The target is a STAS domain-containing protein from a Planctomycetales bacterium, possibly one domain of it. Its site is mostly helical, mixing nonpolar side chains with charged ones, notably lysine and arginine.

Target: MKRRNVLDIDLLDDAIFVTPKQNIGSLMDLELRDACAELNKVVDDNQVRYAIVDLAHLNYFGSSVLDWMISLWKHVKLQNGGLALCNVSPVGMEILQTSNLDSRWTIAGTRAEALAKLRENEPADSE

Starting 65-residue minibinder: MSQDTRDLLDLLPTFQPIYARLRREIAAGDVTPRTLMLARITAGLIRYVEGELAKNAERARRAAQ

Folding the sequences together gives this model.
């Protein structure tokens, strides 16, 4: 059975850096759902507040990848955190802008910038 | 109502008007690959949110039993 490693994950303190690989776009919906569930478990178990999705390997992404990012975003929000994207292609930016998700998520040029913006815009614990 | 349900209900007013606009453009003859791509993505987002809301409603009904 072939190992299905579609995400590179790097956990650092209360932040997680997630890099989808090019093969994530070829997944069946069930396979992507399983990968998402595994990632969400890591987020929950480590009380991760900040998720940085590095899109360097995806020129294009469809609704399934967007759905996965929405799911991840909801999990980090439970910890009063947020989701940011970096290395977003021009096509990726158009997709985010058309869906108006660029108004809900932080977008930066690099992983470091993305995390810094999330920490700077950190909401108060009560709201 | 759960925070998950509130978040999902907040997303639909974002996606639905965008999808309606793209559908109108397609009906008017704008069938470029870009327009079709964006319509497919937006439809998928609506389907995802509606599916998650349906799951939450089923959980609520079962909890009431």
């Amino acid at each position: 059975m072939k190992r299905r490693n579609v995400l590179d994950i790097d956990l650092l303190d209360d932040a997680i850096f997630v890099t989808p690989k090019q093969n994530i776009g070829s997944l069946m919906d069930l396979e992507l759902r399983d990968a998402c569930a595994e990632l969400n478990k890591v987020v929950d178990d480590n009380q991760v507040r900040y998720a940085i999705v590095d899109l360097a390997h995806l020129n294009y992404f469809g609704s399934s990848v967007l759905d996965w990012m929405i799911s991840l975003w909801k999990h980090v929000k439970l910890q009063n955190g947020g989701l940011a994207l970096c290395n977003v292609s021009p096509v990726g930016m158009e997709i985010l802008q058309t869906s108006n998700l660029d108004s809900r998520w932080t977008i930066a040029g690099t992983r470091a910038e993305a995390l810094a913006k999330l920490r700077e815009n950190e909401p108060a614990d009560s709201e | 109502m759960s925070q998950d349900t509130r978040d999902l209900l907040d997303l639909l007013p974002t996606f639905q008007p965008i999808y309606a606009r793209l559908r109108r453009e397609i009906a008017a003859g704008d069938v470029t690959p870009r327009t079709l791509m964006l319509a497919r993505i937006t439809a998928g987002l609506i389907r995802y949110v509606e599916g998650e809301l349906a799951k939450n409603a089923e959980r609520a009904r079962r909890a009431a039993q």

All structures and binding effects here are computed predictions, not measurements. Substitutions are always in the binder, whose helices 1 and 2 face the target. Each variant is compared with the baseline, the best design so far.

## Variant 1

Problem: Helix 1's L8 grazes target K74, and F15 packs against target S99 and L101. Suppose L8F+F15L were present. Would predicted binding be poorer?

Solution: Yes, far poorer, with no reliable pose. Leucine may underfill the ring's space, or F8 may crowd K74.

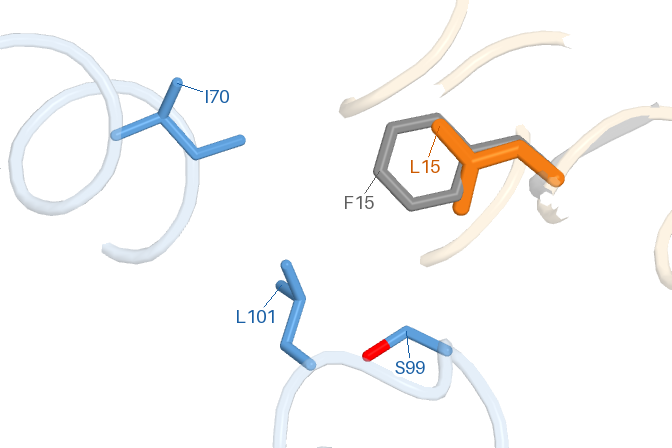
F15L overlaid on the baseline pose near I70, S99 and L101, with the old side chain gray, the new orange and target residues blue. Only one of the repeated predictions is pictured each time, with dashes for its possible hydrogen bonds; the text follows the consensus of the predictions, so the two can differ.

## Variant 2

Problem: Binder D4 forms a salt bridge with target K74, and helix 2's L45 rests on target L66. Is predicted binding impaired by D4Y+L45M?

Solution: Yes, severely; the binder cannot be placed confidently. Tyrosine may be too bulky beside K74, or flexible methionine may fit L66 less snugly.

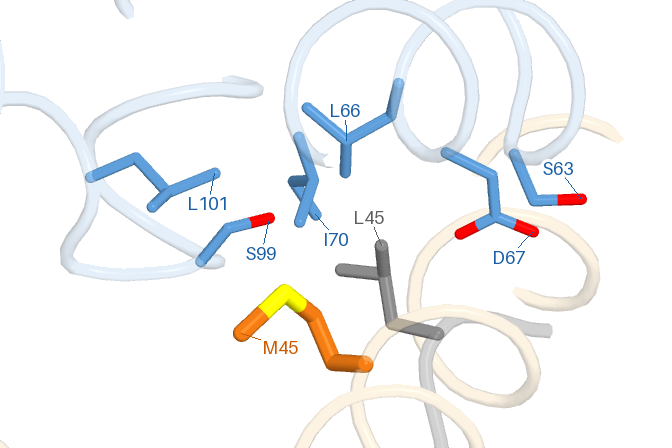
L45M near target L66, D67 and I70.

## Variant 3

Problem: Binder D7 and D10 form salt bridges with target K77 and R104, respectively. True or false: D7Y+D10W strengthens predicted binding.

Solution: False; it gets much weaker, and the pose is uncertain. Large neutral rings probably suit these positive partners poorly.

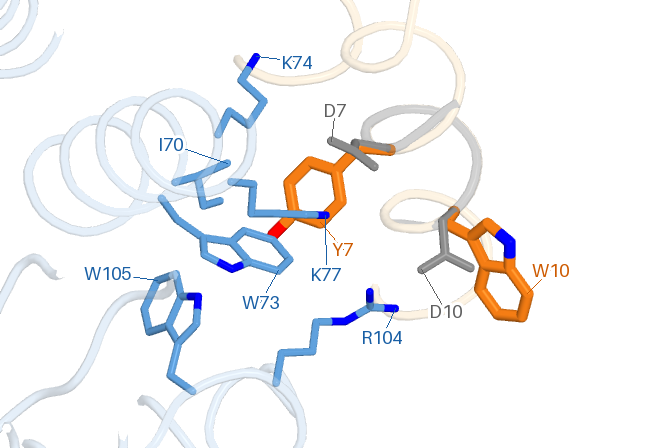
D7Y+D10W overlaid on the baseline pose near target K77 and R104.

## Variant 4

Problem: Binder L8 skims target K74, while helix 2's M37 lies against target Y60. With L8A+M37A, would we expect a poorer binder?

Solution: Yes, much poorer, and no dependable pose emerges. Alanine is likely too short to preserve the packing at one or both positions.

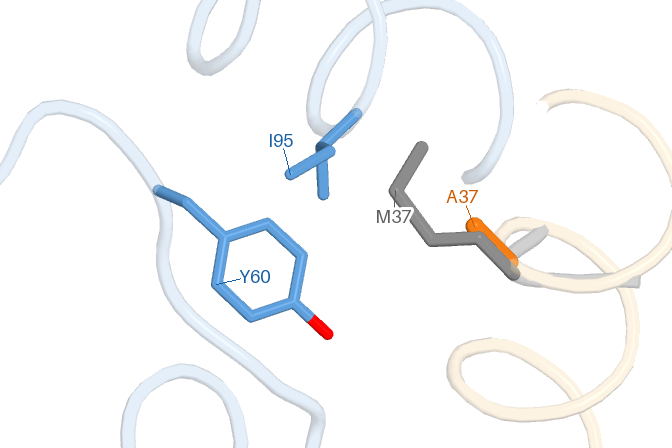
M37A overlaid on the baseline pose near target Y60 and I95.

## Variant 5

Problem: Binder L11 packs on target I70 and R104, with L8 just reaching K74. Does L8Q+L11W impair modelled binding?

Solution: Yes, heavily, leaving the placement unresolved. Tryptophan may overfill a leucine-sized space, though polar Q8 could also contribute.

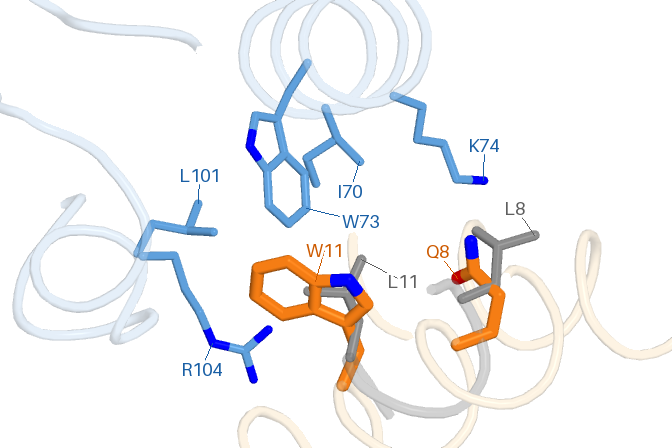
L8Q+L11W near target I70, K74 and R104.

## Variant 6

Problem: Binder D4 pairs with target K74; T14 touches target N100 and hydrogen-bonds to R104. True or false: D4S+T14D strengthens predicted binding.

Solution: True, it improves, and this becomes the baseline. S4 hydrogen-bonds to K74, while D14 hydrogen-bonds to N100 and forms a salt bridge with R104, which D10 no longer does. Binder D7 gains packing on K77, and L8 on K74. Position 14 may be the better place for an acid facing R104, but neither substitution is tested alone.

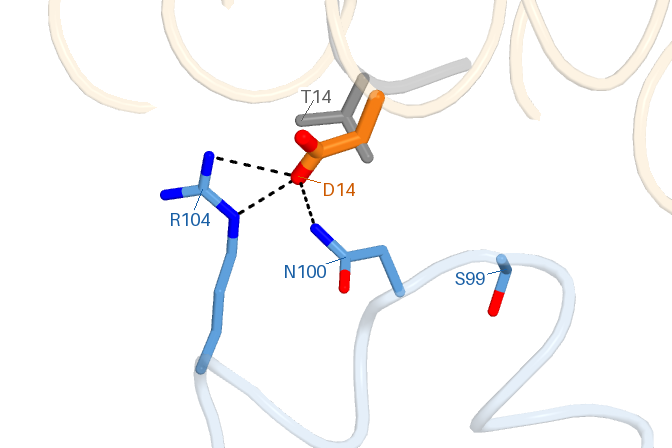
T14D near target S99, N100 and R104.

## Variant 7

Problem: Binder D7 packs on target K74 and K77, pairing with the latter's charge; helix 2's Y48 covers target D67 and I70. Suppose D7W+Y48W were present. Would predicted binding suffer?

Solution: Yes, greatly. W48 keeps the same partners, but W7 lies against I70, W73 and K74, without the K77 bridge. Binder D10 regains its R104 bridge, while L8 loses its packing on K74 and L11 on I70. The new ring at 7 may displace these leucines.

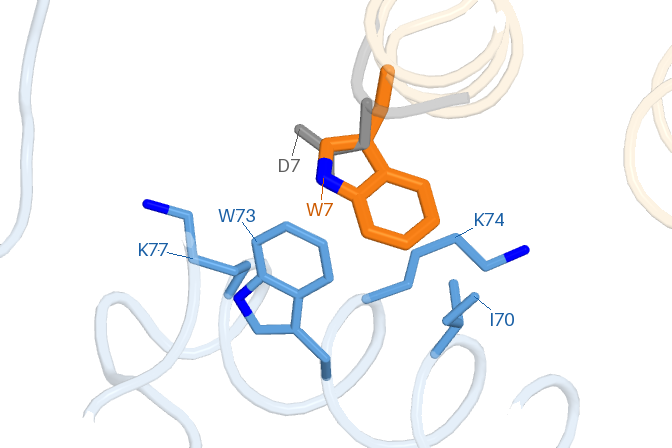
D7W near target I70, W73, K74 and K77.

## Variant 8

Problem: Binder D7 bridges to target K77, and L8 leans on K74. Is computed binding impaired by D7A+L8E?

Solution: Yes, sharply, with no trustworthy pose. An acid beside K74 apparently cannot make up for removing the K77 partner and the leucine.

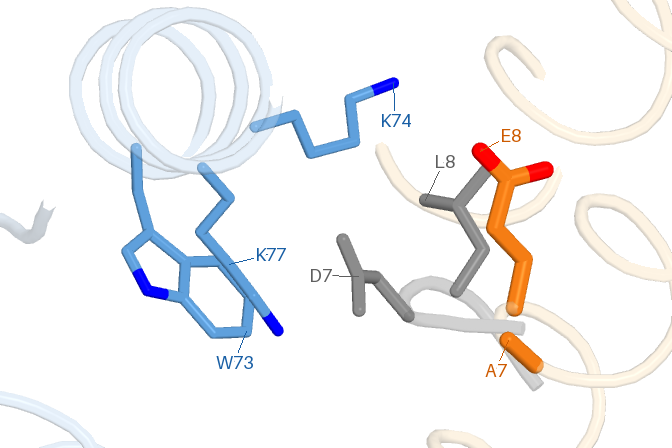
D7A+L8E overlaid on the baseline pose near target W73, K74 and K77.

## Variant 9

Problem: Binder L11 contacts target I70, W73 and R104; helix 2's L38 contacts I95 and T98. True or false: L11R+L38V strengthens modelled binding.

Solution: False; it falls steeply, and the pose is unsettled. Arginine would bring positive charge to a largely nonpolar spot beside R104, and valine may not reach I95.

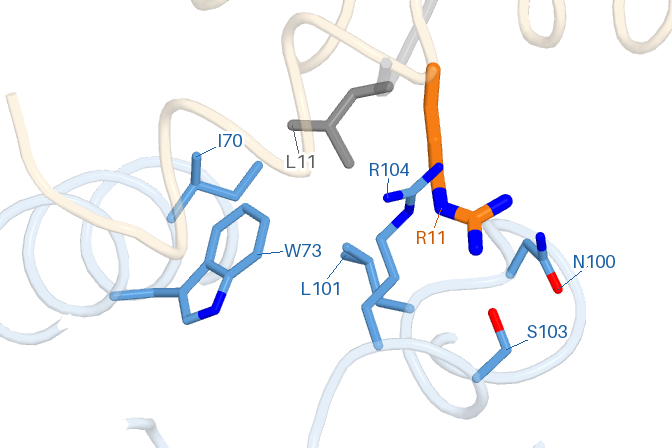
L11R overlaid on the baseline pose near target I70, W73 and R104.

## Variant 10

Problem: Binder D10 hydrogen-bonds to target R104 through the backbone, and L38 packs against I95 and T98. Would D10N+L38F make a poorer predicted binder?

Solution: Yes, a far poorer one, with no firm placement. Asparagine could keep a backbone bond, so crowding by F38 seems the likelier cause.

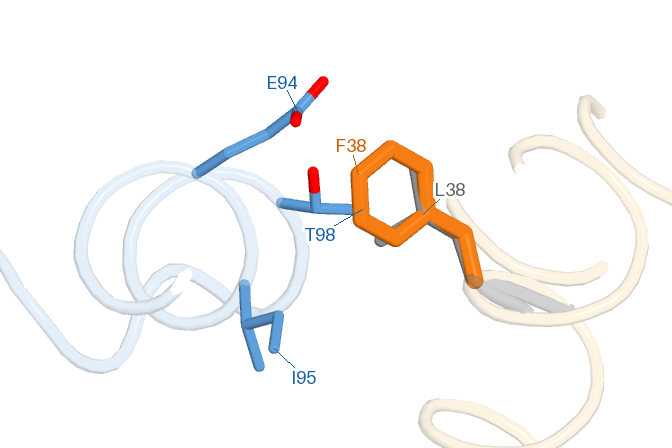
L38F overlaid on the baseline pose near target E94, I95 and T98.

## Variant 11

Problem: Helix 1's I18 touches target T98 and S99; helix 2's R34 forms a salt bridge with target E94. Is predicted binding impaired by I18L+R34E?

Solution: Yes, markedly, and the pose is doubtful. E34 probably repels E94, though the altered branching at 18 may also matter.

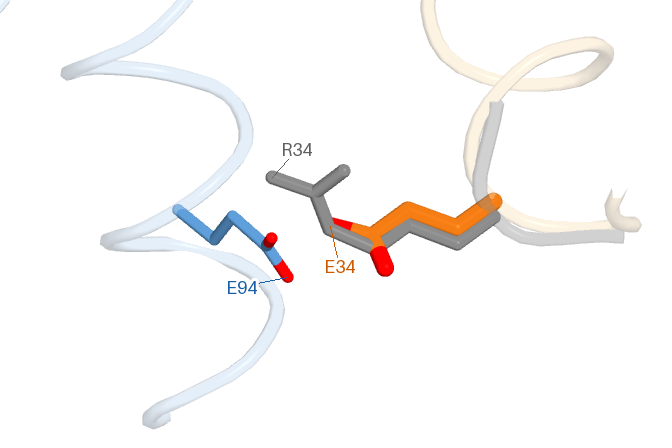
R34E overlaid on the baseline pose near target E94.

## Variant 12

Problem: Binder D10 makes its backbone bond to target R104, and F15 sits on S99 and L101. True or false: D10A+F15G strengthens computed binding.

Solution: False; it weakens drastically, without a convincing pose. Glycine at 15 likely leaves a cavity and loosens the helix.

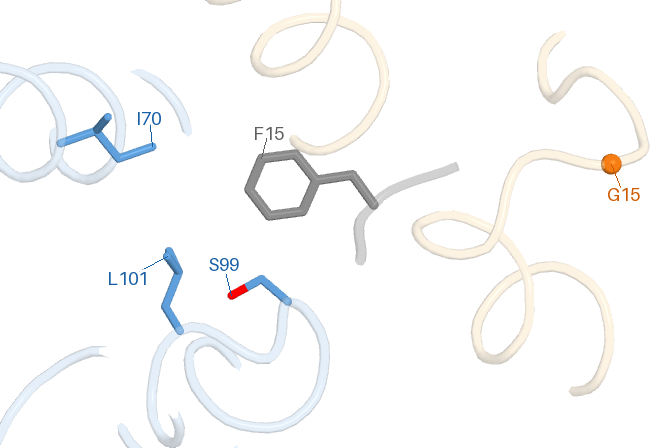
F15G overlaid on the baseline pose near target I70, S99 and L101.

## Variant 13

Problem: Helix 1's Q3 brushes target K77 and L78, and L45 packs on target L66. Suppose Q3E+L45Y were present. Would we expect poorer binding?

Solution: Yes, much poorer, with the binder's position unclear. An acid near K77 looks harmless, so suspicion falls on tyrosine's bulk against L66.

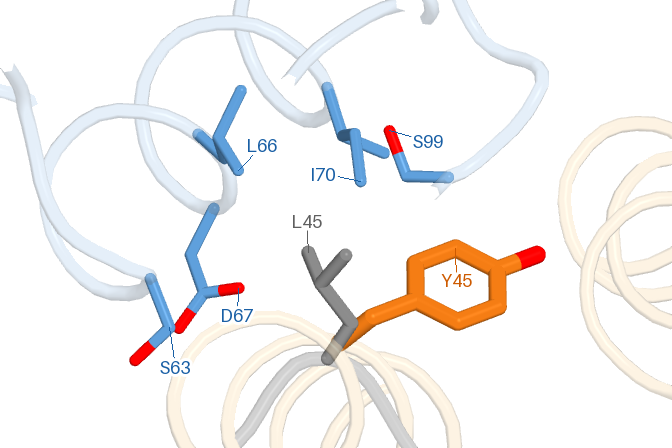
L45Y overlaid on the baseline pose near target S63, L66 and I70.

## Variant 14

Problem: Binder D14 bonds with target N100 and R104, and R34 with E94. Does D14N+R34Q impair predicted binding?

Solution: Yes, severely, and no pose is credible. Amides can hydrogen-bond but cannot form salt bridges, suggesting that at least one of these charges matters.

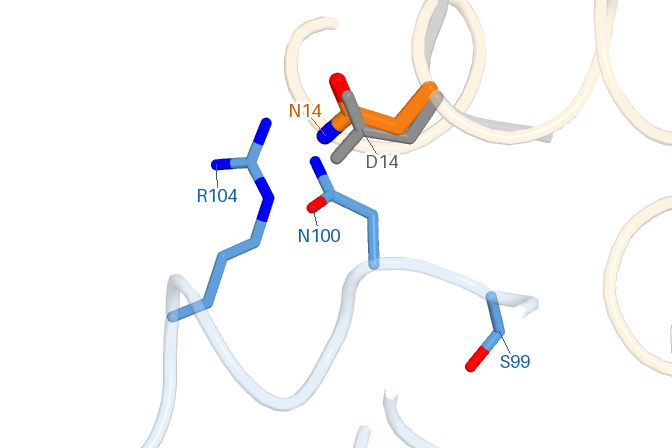
D14N overlaid on the baseline pose near target N100 and R104.

## Variant 15

Problem: Binder D14 engages target N100 and R104, while helix 1's Q16 has no lasting target contact. True or false: D14I+Q16K strengthens modelled binding.

Solution: False; it gets weaker. I14 still packs on N100 but loses the hydrogen bond and salt bridge, the probable cause, since K16 also makes no steady contact.

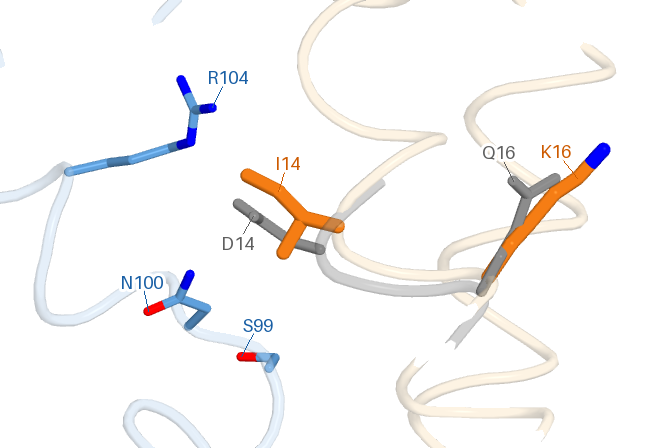
D14I+Q16K with target S99, N100 and R104.

## Variant 16

Problem: Binder D10 meets target R104 through a backbone bond, and helix 2's T42 has no stable target contact. Would D10G+T42M make a poorer predicted binder?

Solution: No, a better one, and it becomes the baseline. G10 keeps the backbone bond, M42 reaches target S99, and binder F15 gains packing on I70. Methionine plausibly fills a gap, although glycine's share cannot be separated.

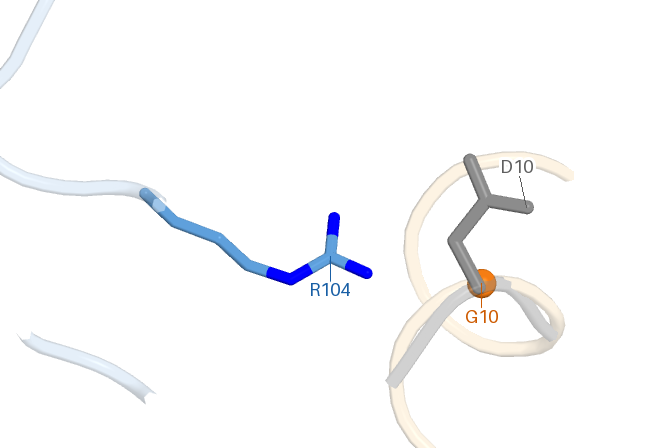
D10G beside target R104.

## What the target wants

The best design carries D4S+D10G+T14D+T42M. It has a confidently modelled interface and is predicted to bind far better than the start.

Final binder: MSQSTRDLLGLLPDFQPIYARLRREIAAGDVTPRTLMLARIMAGLIRYVEGELAKNAERARRAAQ

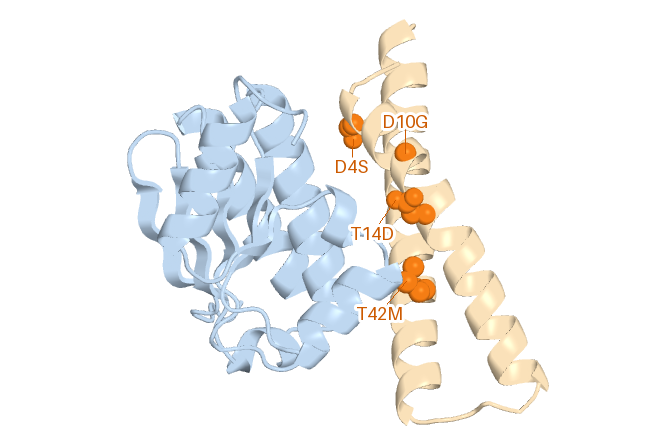
The final complex, target pale blue and binder pale orange, with substituted side chains as orange spheres.

Every variant changes two positions, so individual preferences remain inferences. The predictions favor a closely fitted nonpolar core: binder L11 and F15 against target I70, I18 and L38 around T98, M37 on Y60, I41 on I95, M42 on S99, L45 on L66, and Y48 over D67 and I70.

Around that core, they favor complementary charges: binder D7 for target K77, D14 for R104 and N100, and R34 for E94. Target K74 is met by binder S4's hydrogen bond, L8's packing and E52's salt bridge. Position 10 bonds through its backbone and can do without a side chain.

The predictions argue against removing the charges at 7, 14 and 34, replacing L8, shrinking F15 or M37, and putting aromatic rings at 4, 7, 11, 38 or 45.